# Mutations in a minibinder modelled against a Mesorhizobium DUF6894 protein

## The covered surface

The binder covered a patch of the Mesorhizobium DUF6894 domain-containing protein formed by two strands, an adjoining loop and one face of a helix. Tyrosine and leucine side chains lay there among acidic and basic residues. Structures and outcomes alike were computational predictions, with nothing measured in a laboratory.

Target sequence: MPRFFFDLAYGGDTYQDAQGTSLHDLKLARQRAVALAYRTAAEAKSHDIVCTVRDVTGRQVLQITKNA

Starting binder, 94 residues: SIVERLFKSLEITVKKLKKAMTPEAKGRLALLVALLIELKRHKELVDFTVKHLGKPKDARLRRAVIIQFAIAPPDGKAAEEFRKLLNKKVKEKN

Predicted starting complex, target first:
């Protein structure tokens, strides 16, 4: 099962995912990235949130933005 | 013990981050917090965060700790409980 890493960015700061999460495919990885962005809204306040999904090689495989 | 070594490393890392917010120290913070969450040391992390990052000027670094709980395992419940308890204790300190 592929492993994905979900990095968050808002307000000029970045927060790396050190653990990663094993998910069946990119569709599930996208769903998790959206969920994490919404879960982070309280901490991001009025800032847009970018979640960058990386694979085990470190390559970005998708990115989502939640506008404030 | 391993937990004691992790908290000592975390303290050193926080001191470095207070001096300069480097990518290397931010990455080490993320790793150490994630390991302590995996070891179920949530309460000790709250106490550490209040002690070392409890002042208003520490809010940016305190958020870095909080966000690791948001990234943590699928059930966001522990993350929310950590955030609520931490914010309560920071308020009490200040």

Every mutation was made in the binder, and each mutant was compared with the working design, the best up to that point.

## Helix 2 and the end of helix 4

Ala72→Trp enlarged a helix 4 residue that only grazed target Gln19, Arg32 and Arg39. The mutant underperformed in silico and could not be placed reliably on the target. The indole ring may have needed more room than this site offered.

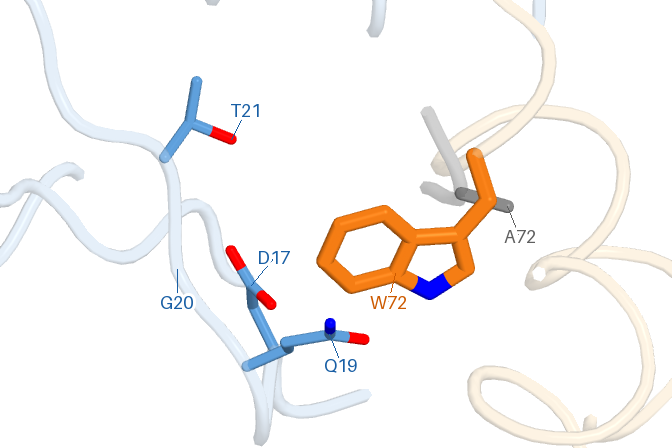
Ala72→Trp near target Asp17, Gln19, Gly20 and Thr21, with the old side chain gray, the new one orange and target residues blue. The close-ups each come from a single predicted structure, whose polar contacts are dashed; only those that persist from model to model count as bonds in the text.

Lys26→His changed a helix 2 residue that hydrogen-bonded to the backbone of target Thr14. This mutant underperformed by a wide margin, and its position on the target was uncertain. Histidine, shorter and mostly uncharged, probably could not reproduce the bond made by lysine's long, flexible side chain.

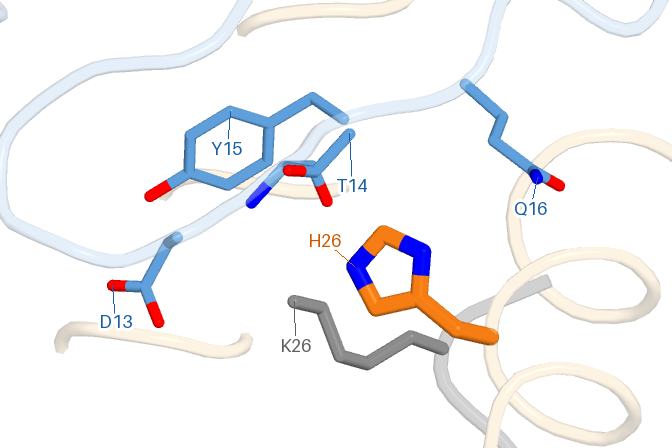
Lys26→His beside target Asp13, Thr14, Tyr15 and Gln16.

Leu31→Phe, also in helix 2, replaced a side chain resting against target Ala18. It underperformed, and no dependable arrangement of the complex emerged. Although both residues are hydrophobic, the larger, rigid ring may have fitted poorly against the target's loop.

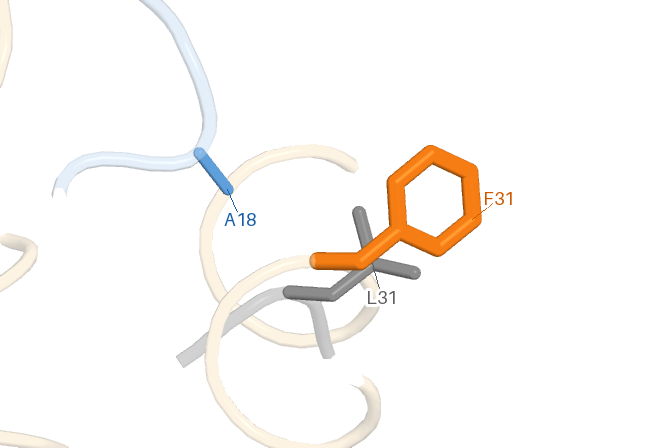
Leu31→Phe next to target Ala18.

Pro74→Leu altered the loop after helix 4, where proline lightly brushed target Arg32. Mutant and working design performed about equally. Leucine made no consistent contact with the target, suggesting that the added hydrophobic bulk found no partner. The starting sequence remained the working design.

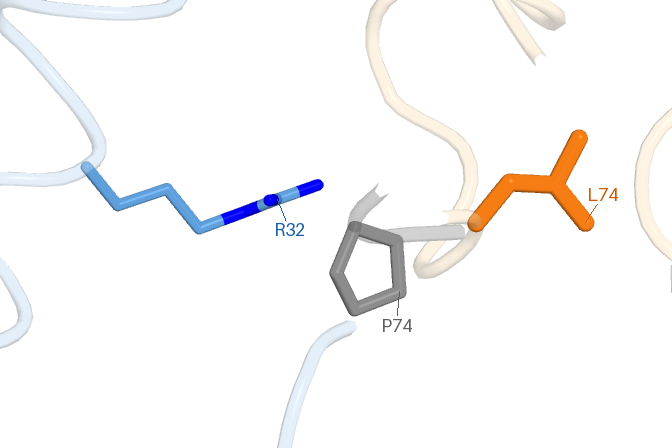
Pro74→Leu near target Arg32.

## The charge pair at target Asp13

Arg60→Tyr replaced the helix 4 arginine that formed a salt bridge with target Asp13. In silico, the mutant underperformed severely and had no trustworthy placement. Tyrosine can donate a hydrogen bond but has no positive charge, so loss of the ion pair was the likely cause.

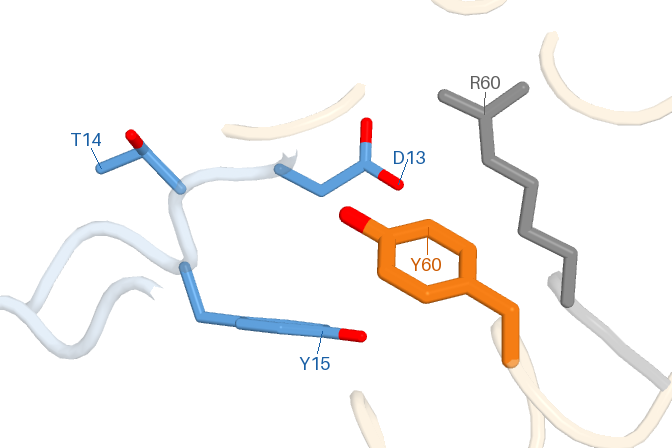
Arg60→Tyr beside target Asp13, Thr14 and Tyr15.

Arg60→Glu reversed the charge of the same partner of target Asp13. It too greatly underperformed the working design, leaving the binding mode unresolved. Glutamate would put one carboxylate near another, but the similar result with neutral tyrosine suggested that losing the arginine was sufficient.

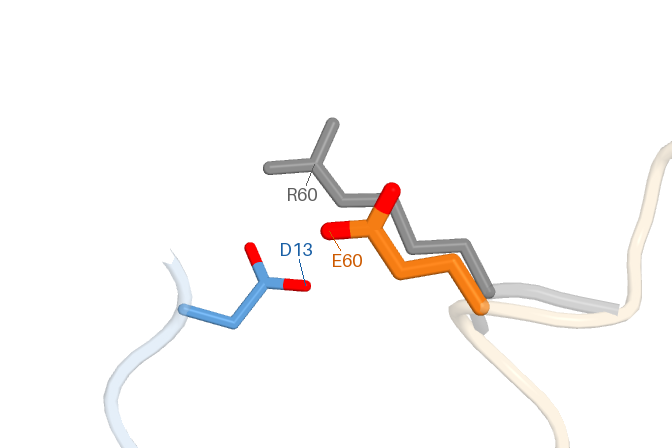
Arg60→Glu near target Asp13, with the mutant laid onto the earlier design's pose.

## The loop and its neighbours facing target Arg32 and Arg39

Pro74→Gly removed the side chain from the loop position that skimmed target Arg32. The mutant strongly outperformed the starting sequence in silico and became the working design. Glycine itself only grazed target Arg32 and Arg39, but binder Glu38 gained a hydrogen bond to target Gln19, and the backbone of binder Ala72 gained one to Arg32. Since leucine had made no difference, the benefit probably came from glycine's particular flexibility or small size, which may have let nearby residues settle against the target.

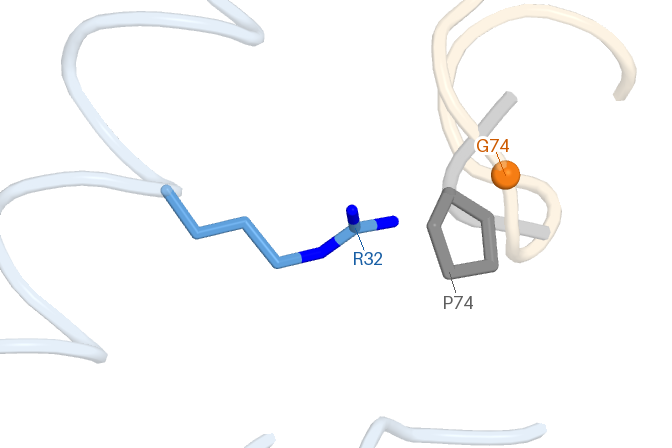
Pro74→Gly near target Arg32.

Asp75→Glu lengthened the next loop residue, which had marginal contact with target Arg39. The mutant underperformed markedly. Glutamate did not engage the target consistently, and the binder lost the packing of Ile67 against target Thr40 and of Ala70 against target Arg39, along with the Ala72 bond to target Arg32. With charge unchanged, the shorter aspartate may have mattered for the loop's shape.

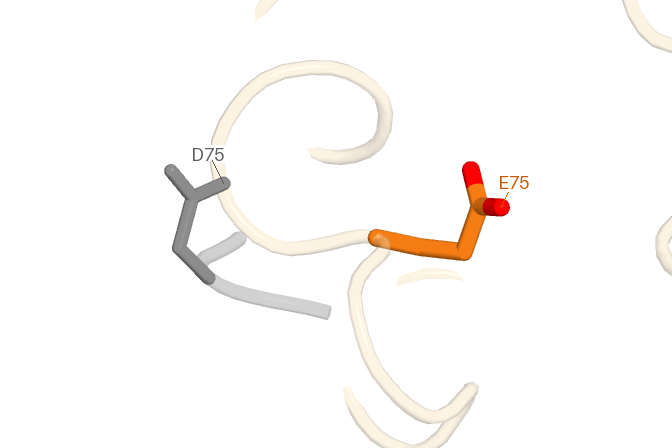
Asp75→Glu with the old binder laid onto the new pose, where no target residue is close enough to be drawn.

Ala72→Trp was then made in the Gly74 background, where the alanine's backbone bonded to target Arg32. Here it underperformed by a large margin. The backbone bond switched to target Arg39, and binder Arg63 came close to the like-charged target Lys45. Binder Glu38, Ile67 and Ala70 lost their contacts with target Gln19, Glu43 and Arg39, respectively. In both backgrounds, tryptophan appeared too bulky for the site.

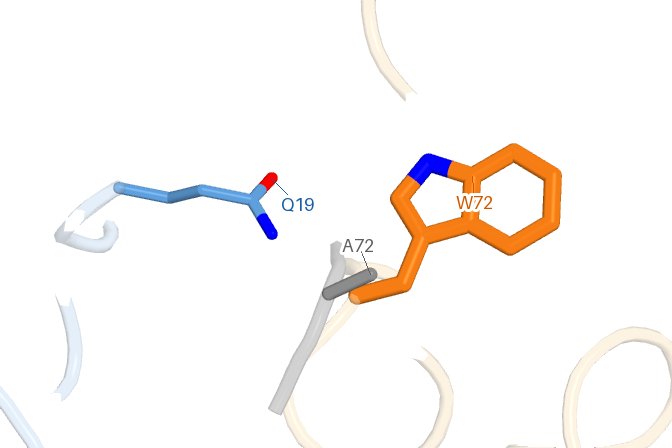
Ala72→Trp in the Gly74 background, near target Gln19.

## Around target Gln19 and Arg32

Glu38→Val replaced the helix 2 side chain that hydrogen-bonded to target Gln19. Performance in silico was essentially unchanged, and Glu38 was retained. Valine made only glancing contact with Gln19, and binder Ile67 no longer packed against target Thr40. The Glu38 bond thus seemed dispensable, and was unlikely to explain the earlier gain from Gly74.

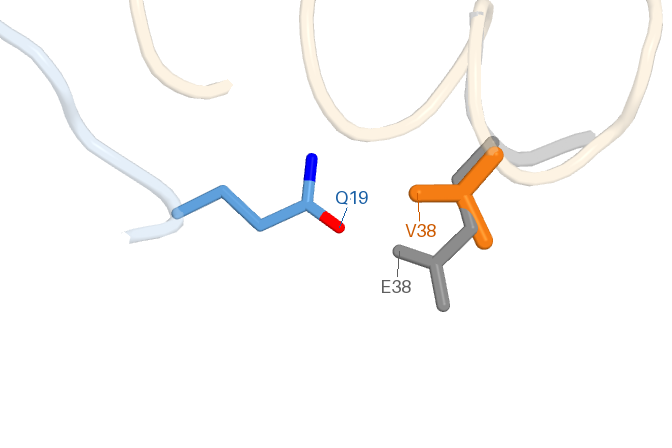
Glu38→Val beside target Gln19.

Ile71→Phe enlarged a helix 4 residue that lay against target Leu8 and Asp17 and bonded through its backbone to target Arg32. The mutant underperformed. Phenylalanine kept these interactions and also reached target Phe6, Gln16 and Leu36, but binder Ala72 lost its backbone bond to Arg32. The ring may have gained its wider contact at the cost of displacing the adjacent backbone.

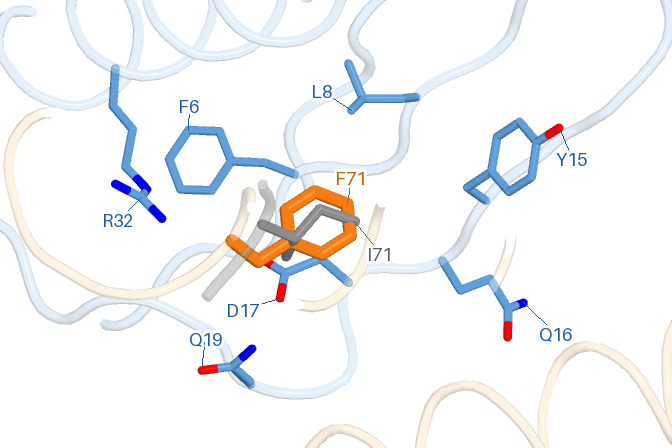
Ile71→Phe among target Phe6, Leu8, Tyr15, Gln16, Asp17, Gln19 and Arg32.

Pro73→Ser changed the loop's other proline, which was only just in contact with target Arg32. This mutant outperformed the working design and replaced it, carrying Ser73 and Gly74 forward. The backbone bond to Arg32 now came from Ser73 instead of Ala72. Binder Ala70 and Arg83 lost their packing against target Arg39 and Glu43, respectively, and binder Arg63 approached target Lys45. A less constrained loop may have met Arg32 with better geometry, although the contacts alone did not explain the gain.

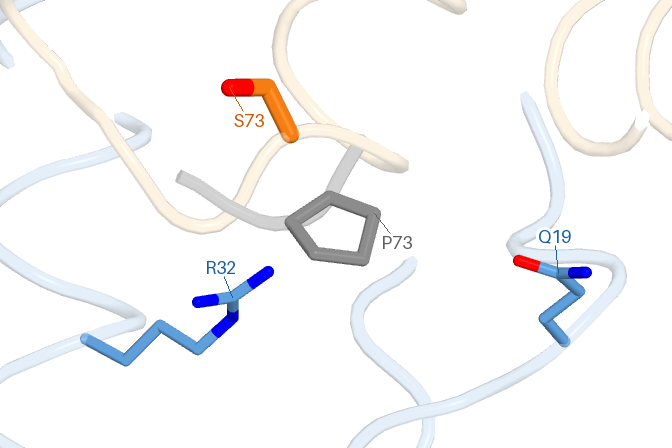
Pro73→Ser near target Gln19 and Arg32.

## Along helices 4 and 5

Ala70→Gly removed a helix 4 methyl group that lightly touched target Leu36 and Thr40. The mutant performed on a par with the working design and was not adopted. The glycine backbone hydrogen-bonded to target Arg39, and binder Arg63 no longer sat near target Lys45. These changes may have been minor, or offset by glycine's lower helix propensity.

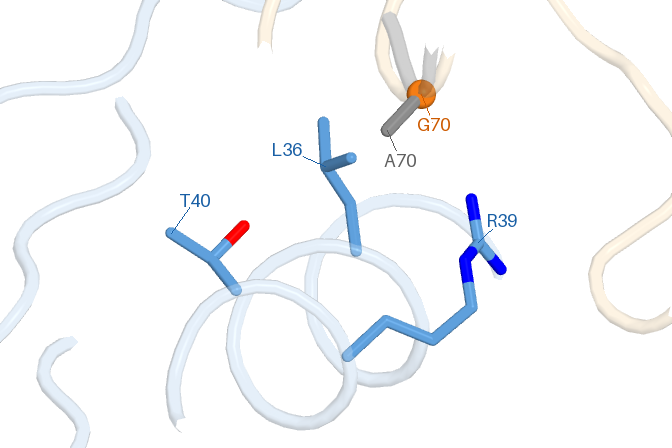
Ala70→Gly facing target Leu36, Arg39 and Thr40.

Ile71→Lys introduced a charge where isoleucine nestled against target Leu8, Tyr15 and Asp17, its backbone bonded to target Arg32. The mutant underperformed heavily and could not be positioned with confidence. Despite the nearby aspartate, burying a charge beside leucine and tyrosine was probably costly. Together with the phenylalanine result, this pointed to a site suited to a medium-sized aliphatic residue.

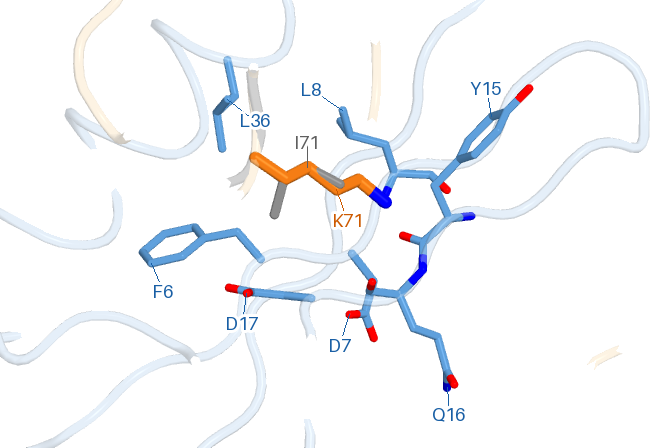
Ile71→Lys laid onto the earlier design's pose, among target Phe6, Leu8, Tyr15, Asp17 and Leu36.

Arg83→Leu changed a helix 5 residue that had formed a salt bridge with target Glu43 in the starting design but now only skirted Ala42 and Glu43. It underperformed in silico. Leucine packed against Glu43, while binder Arg63 and Ile66 lost contact with that residue and Arg63 moved away from target Lys45. Arginine may still have complemented the glutamate's charge without a close salt bridge.

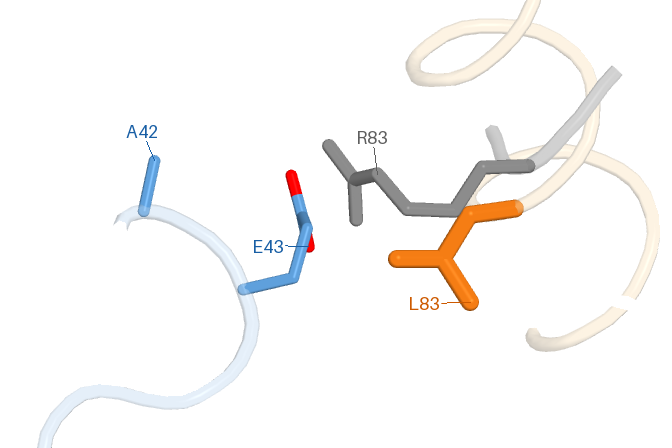
Arg83→Leu beside target Ala42 and Glu43.

Gln68→Ser shortened a helix 4 side chain that hydrogen-bonded to the backbone of target Gln16. The result was a mutant that underperformed substantially. Serine had no lasting target contact, and binder Lys26 also lost a hydrogen bond to target Thr14. Serine was probably too short to bridge the gap, loosening the neighbouring attachment as well.

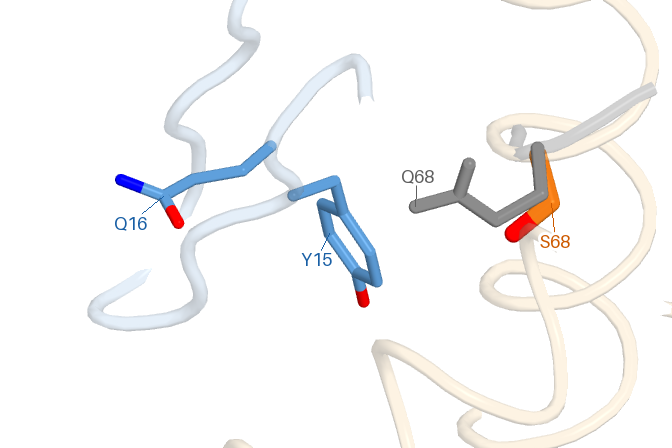
Gln68→Ser facing target Tyr15 and Gln16.

## The complete interface

The best design overall carried Pro73→Ser + Pro74→Gly. It far outperformed the starting sequence in silico, and its interface was predicted with confidence.

Final binder sequence: SIVERLFKSLEITVKKLKKAMTPEAKGRLALLVALLIELKRHKELVDFTVKHLGKPKDARLRRAVIIQFAIASGDGKAAEEFRKLLNKKVKEKN

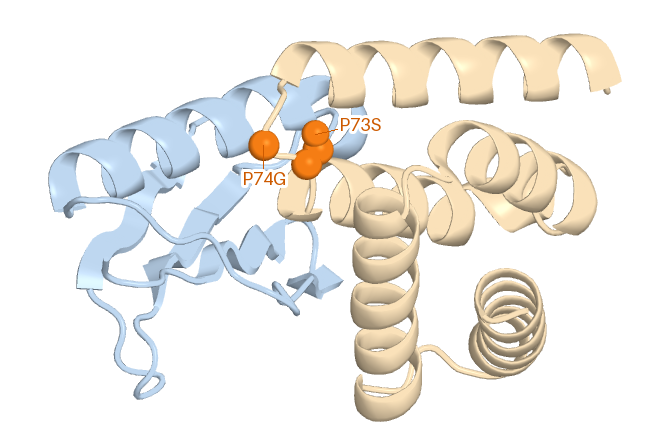
The whole final complex, with the target pale blue, the binder pale orange and the side chains that differ from the start as orange spheres.

The predictions favored long polar side chains along the target's strand and adjoining loop: binder Arg60 paired with target Asp13, Lys26 bonded to target Thr14, and Gln68 reached the backbone of target Gln16. At the centre they favored aliphatic packing, with binder Ile71 against target Leu8, Tyr15 and Asp17. Binder Ile67, never mutated, covered target Leu8, Tyr10, Tyr15, Thr40 and Glu43, flanked by Ala64 and Ile66.

Opposite the target's helix, the models preferred a flexible Ser73–Gly74 loop offering backbone to target Arg32, with aspartate kept at binder position 75 and arginine at 83. Binder positions 38 and 70 tolerated valine and glycine, respectively. The predictions disfavored aromatic bulk at binder positions 31, 71 and 72, lysine at 71, loss of the positive charge at 60, and shorter side chains at 26 and 68.